# Designing a nanobody against bacterial bleomycin resistance protein

Target, bleomycin resistance protein: MVPELAVTDFAASWAFYVEAIGFKVRIRRENPDFAYLCYGQVQLMIEQVHEGGWLTAEMAYPLGRGINLQIDVPDIETLYSRLLRLSTPLFRPLRENCYDTGERVECQKEFLVQDPDGYLLRFCQPVG

Starting nanobody, numbered sequentially: QVQLQESGGGLVQAGGSLRLSCAKSGRTYNGYAIGWFRQAPGKEREFVAAINYSGTNTNYADSVKGRFTILRDKGMNTAYLQMNSLEPEDTAVYYCAAGWFLTRDPELYLFWGQGTQVTVSS

All structures and binding effects described here are computed predictions, not measurements.

## The edge of CDR2

Problem: In round 1, what does the nanobody mutation N57I do?

Solution: It underperforms the starting design in silico, so the start remains the template. Binder N57 has no steady target contact, and the isoleucine variant cannot be placed reliably, leaving the loss unexplained.

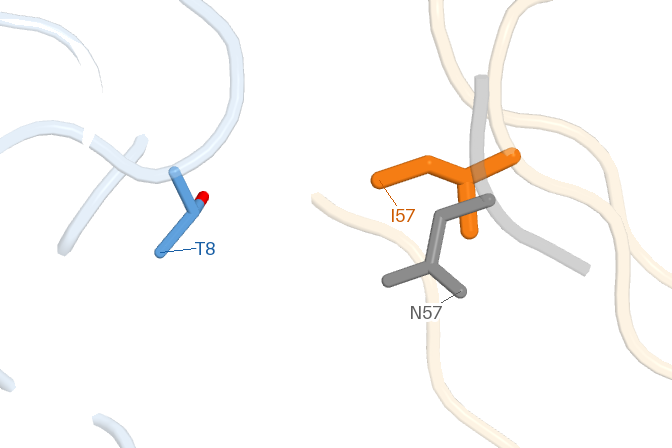
N57I near target T8, with the old side chain gray, the new one orange and target residues blue. Dashes in these pictures mark polar contacts in a single prediction; a bond that most other predictions lack is treated as absent in the text.

Problem: How does N57R fare in round 2?

Solution: The model finds it less likely to bind, and it is dropped. A long, positive side chain replaces one with no lasting contact, but the resulting pose is too uncertain to show why that hurts.

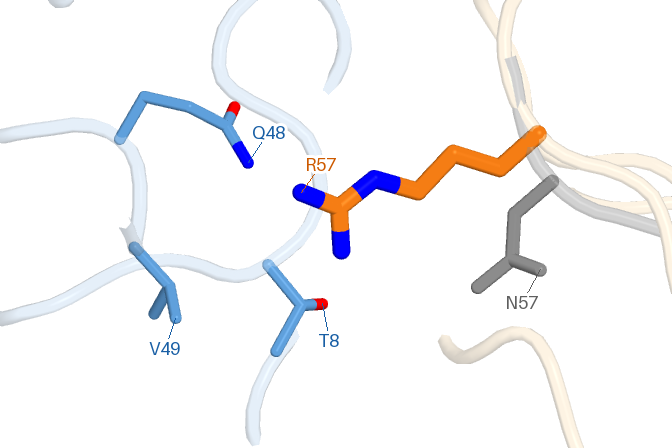
N57R with target T8, Q48 and V49.

## Aromatic residues of CDR2 and CDR3

Problem: What follows from Y53G+L108Q in round 3?

Solution: The pair is predicted to destabilize the complex and is discarded. In the template, binder Y53 rests on target A11 and A12 and makes a backbone hydrogen bond to target D9, while binder L108 grazes target Y61. The variant has no dependable pose; lost nonpolar surface at either position could be responsible.

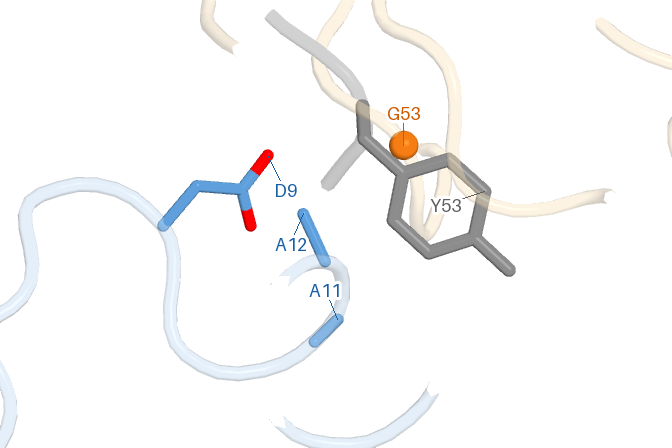
Y53G with target D9, A11 and A12.

Problem: Round 4 brings W100F. What happens?

Solution: It underperforms in silico, so tryptophan stays. Binder W100 lies against target F16, T88, P89 and P116. The variant is not confidently placed, perhaps because a single ring covers too little of this largely nonpolar patch.

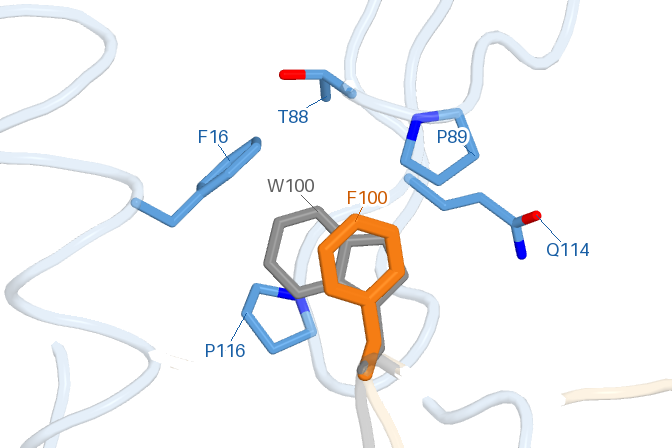
W100F laid onto the template's pose, with target F16, T88, P89 and P116.

## CDR1

Problem: What is the effect of Y29P in round 5?

Solution: Binding becomes less likely, by the model, and the template stands. Binder Y29 only brushes target A15, A20 and L86. Proline yields no clear pose, possibly because it constrains the loop and removes a backbone NH.

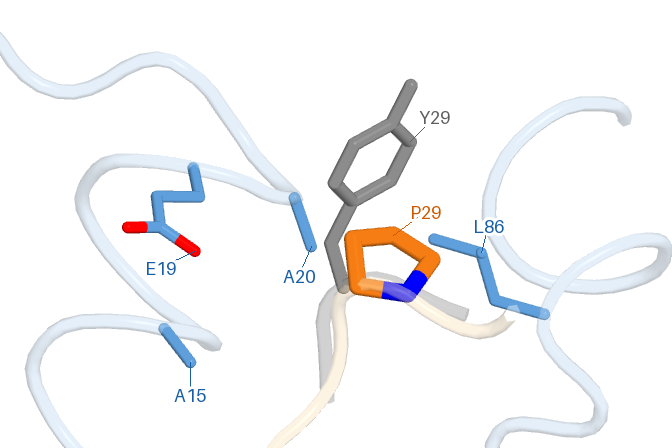
Y29P with target A15, E19, A20 and L86.

Problem: How does R27Y compare in round 6?

Solution: It is predicted to destabilize the complex and is set aside. Binder R27 lightly touches target R85 and L86. Removing a positive charge there might seem helpful, but the variant's placement is uncertain and the contacts offer no explanation.

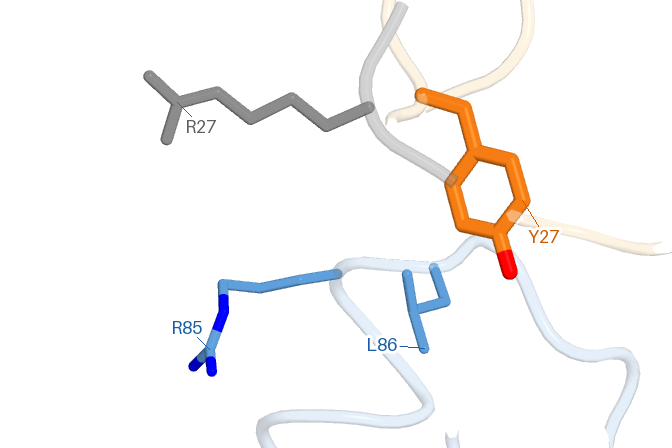
R27Y with target R85 and L86.

Problem: What does Y32F+N57R do in round 7?

Solution: It underperforms in silico and is not kept. Binder Y32 skims target L86 and S87, binder N57 has no regular partner, and the variant lacks a trustworthy pose. Since N57R alone also underperforms, the missing tyrosine hydroxyl cannot be singled out.

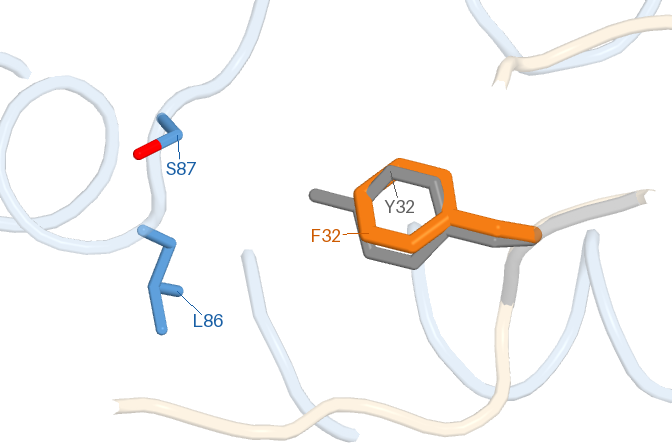
Y32F laid onto the template's pose, with target L86 and S87.

## Around target Y61 and D9

Problem: What comes of N57R+F101P in round 8?

Solution: It outperforms the template in silico by a wide margin and replaces it. Binder P101 sits against target Y61, as the phenylalanine does, and binder R57 just reaches target T8. Binder Y32 gains a hydrogen bond to the backbone of target S87. Proline may hold CDR3 in a favorable shape, but it is never tested without R57.

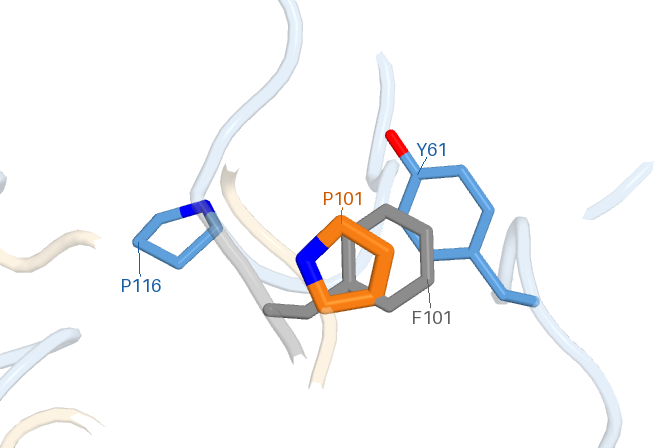
F101P with target Y61 and P116.

Problem: How does N52K fare in round 9?

Solution: The model rates it far less likely to bind, so asparagine stays. Binder N52 both touches and hydrogen-bonds to target D9. Lysine complements that charge but gives no reliable pose, suggesting that a short, well-fitted side chain matters more.

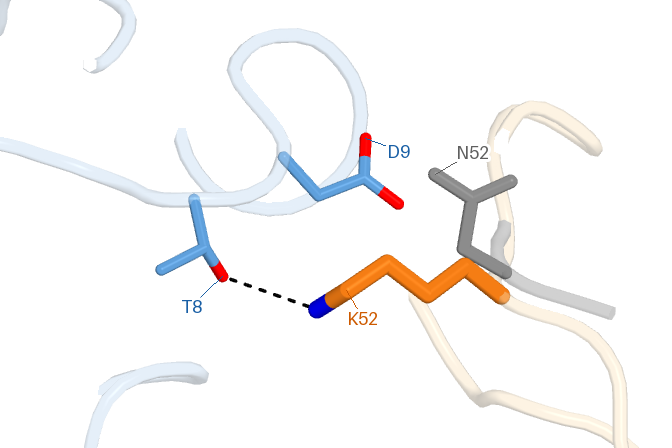
N52K with target T8 and D9.

## The flanks of CDR1 and CDR3

Problem: Round 10 introduces R27G+L108F. What results?

Solution: Predicted binding is about level, and the template is retained. Glycine removes a like charge near target R85, and binder F108 keeps leucine's contact with target Y61. Binder W100 gains packing against target T88, Q114 and D115, but binder Y32 and N52 lose their hydrogen bonds to the target. These changes may cancel out.

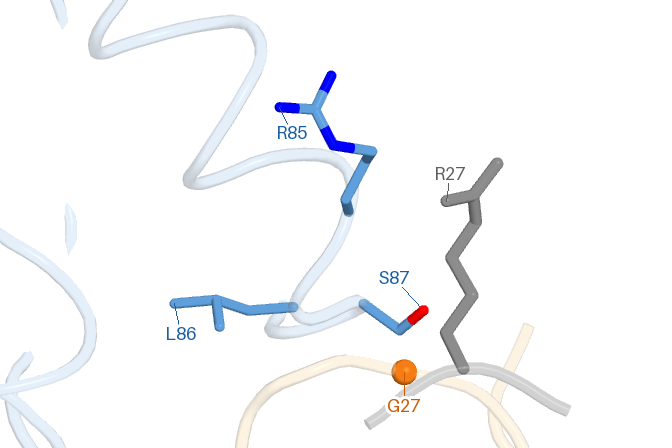
R27G with target R85, L86 and S87.

Problem: What does N30K+F111T change in round 11?

Solution: It roughly ties with the template in silico and is not adopted. Unlike the asparagine, binder K30 leans on target A15 and forms a salt bridge with target E19, while F111T gives up a faint contact with target S87. The bridge may barely repay the cost of shedding water, or the mutations may offset each other.

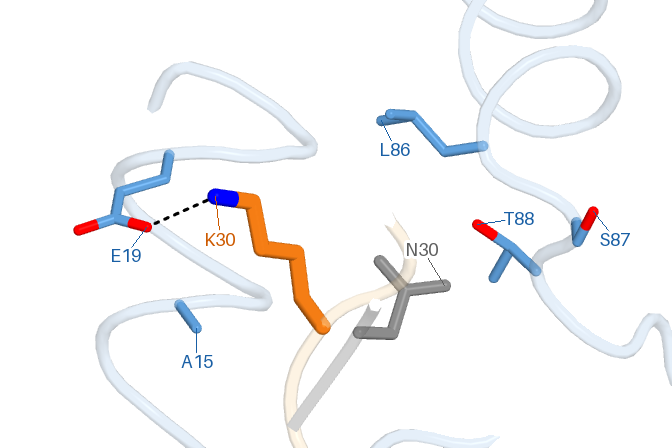
N30K with target A15, E19 and L86 to T88.

## Around target D9 and L86

Problem: What happens with T28N+S54N in round 12?

Solution: The pair is predicted to destabilize the complex severely and is dropped. Binder T28 grazes target L86, while binder S54 hydrogen-bonds to target D9 through both backbone and side chain. The variant cannot be placed with confidence. Asparagine may fit poorly against target D9, though T28N could contribute.

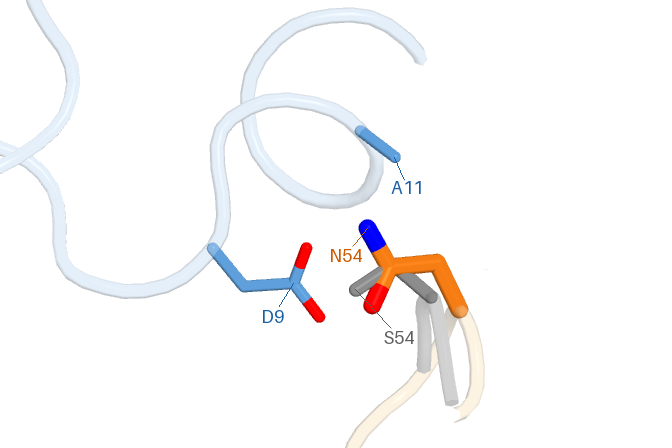
S54N laid onto the template's pose, with target D9 and A11.

Problem: How does Y29V compare in round 13?

Solution: It is more likely to bind, by the model, and becomes the template. Binder Y29 has no steady contact in the previous template, whereas V29 nestles among target F16, A20, L86 and T88 and forms a backbone-to-backbone hydrogen bond with that leucine. Compact, nonpolar valine apparently suits this patch enough to outweigh two losses: binder Y32's bond to target S87 and binder W100's contact with target P89.

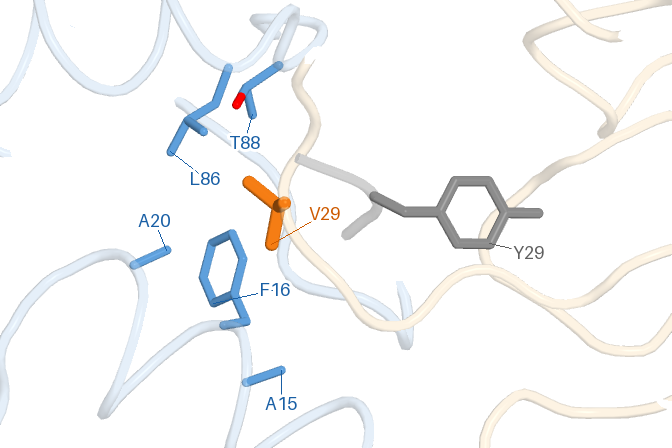
Y29V, with the old binder laid onto the new pose, among target F16, A20, L86 and T88.

Problem: What is the effect of S54P in round 14?

Solution: It underperforms badly in silico, and serine stays. Proline has neither the backbone NH nor the hydroxyl that serine can offer target D9, which plausibly explains why no convincing pose emerges.

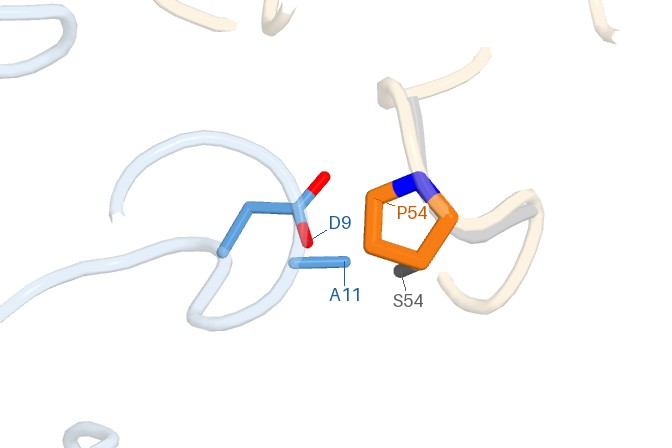
S54P laid onto the template's pose, with target D9 and A11.

## CDR3

Problem: What does W100F+L108Q do in round 15?

Solution: The model makes binding less likely, so the template holds. Binder F100 keeps tryptophan's contact with target P116 but trades target F16 for P89, and polar Q108 only brushes target Y61, where leucine packs. Binder V29 loses target F16 and T88, although binder Y32 regains its bond to target S87. Poorer nonpolar packing is the likely cause, consistent with round 4.

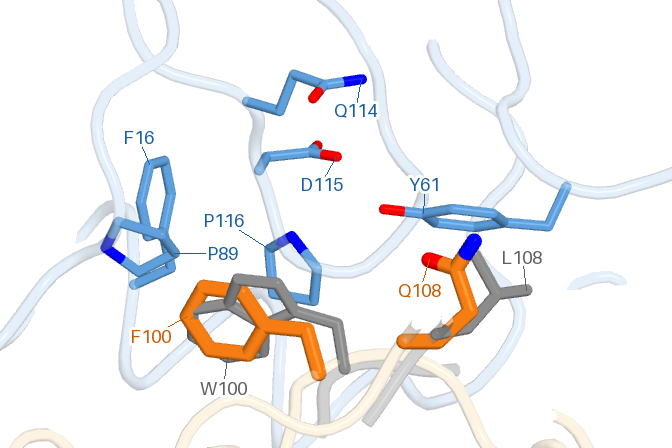
W100F+L108Q with target F16, Y61, P89 and P116.

## CDR2 and CDR1

Problem: Round 16 brings S54G. How does it fare?

Solution: It is predicted to destabilize the complex and is discarded. Glycine keeps the backbone hydrogen bond to target D9, but the hydroxyl's bond disappears, as does that of binder N52. Serine therefore seems to support a small network around this carboxylate.

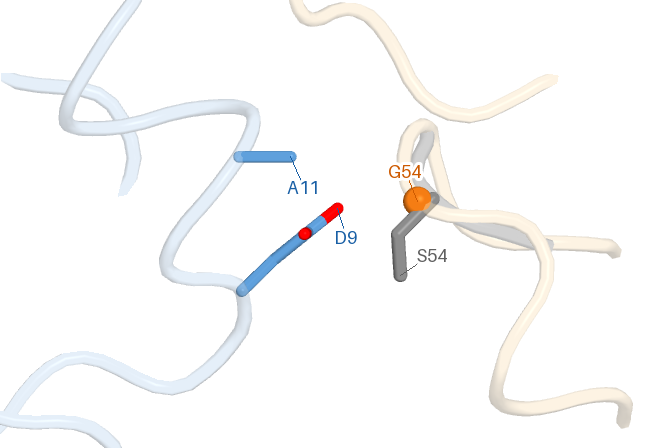
S54G with target D9 and A11.

Problem: What follows from V29P+N30S in round 17?

Solution: It greatly underperforms in silico and is not kept. Binder P29 still meets target L86 but cannot donate a backbone hydrogen bond, and valine's contacts with target F16, A20 and T88 vanish. N30S loses a slight touch on target E19, while binder W100 regains target P89. Proline is the likelier cause, given round 5, but is not isolated here.

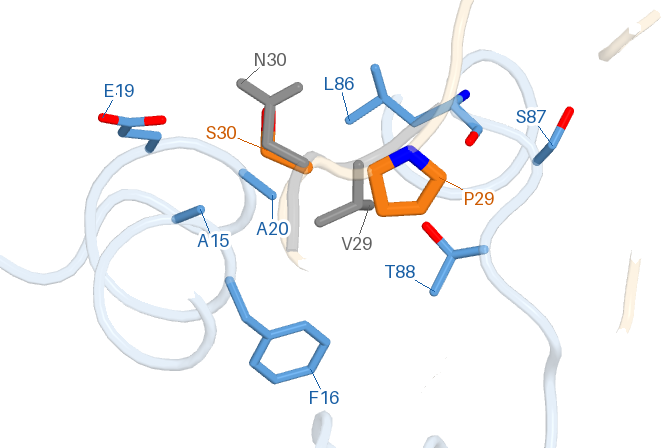
V29P+N30S with target F16, E19, A20, L86 and T88.

## The whole interface

The best design comes from round 13, carries Y29V+N57R+F101P, and far outperforms the start in silico.

Final nanobody: QVQLQESGGGLVQAGGSLRLSCAKSGRTVNGYAIGWFRQAPGKEREFVAAINYSGTRTNYADSVKGRFTILRDKGMNTAYLQMNSLEPEDTAVYYCAAGWPLTRDPELYLFWGQGTQVTVSS

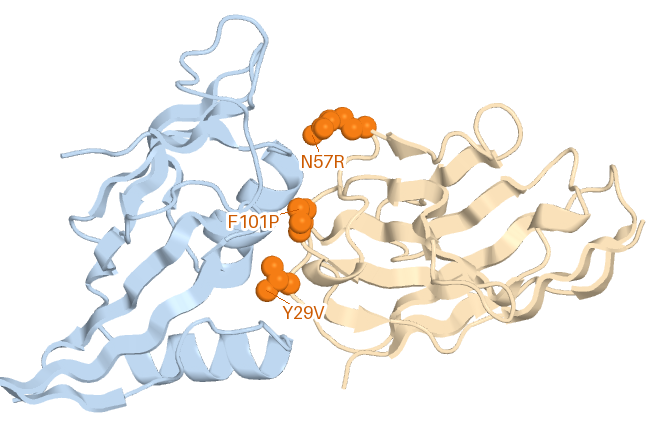
The final complex, with the target pale blue, the binder pale orange and side chains that differ from the start as orange spheres.

The predictions favor short polar side chains around target D9: binder N52 and S54, joined by the backbone of binder Y53, which also covers target A11 and A12. Elsewhere they mainly favor nonpolar packing. Compact binder V29 fits among target F16, A20, L86 and T88, and broad binder W100 spans target F16 and P116. Binder P101, favored in combination with R57, shares target Y61 with binder L108, while binder L110 covers target P89.

They disfavor proline at binder positions 29 and 54, lysine at 52, loss of the hydroxyl at 54 and a smaller ring at 100. Improving charge complementarity near target E19 or R85 brings no predicted gain in the variants tried.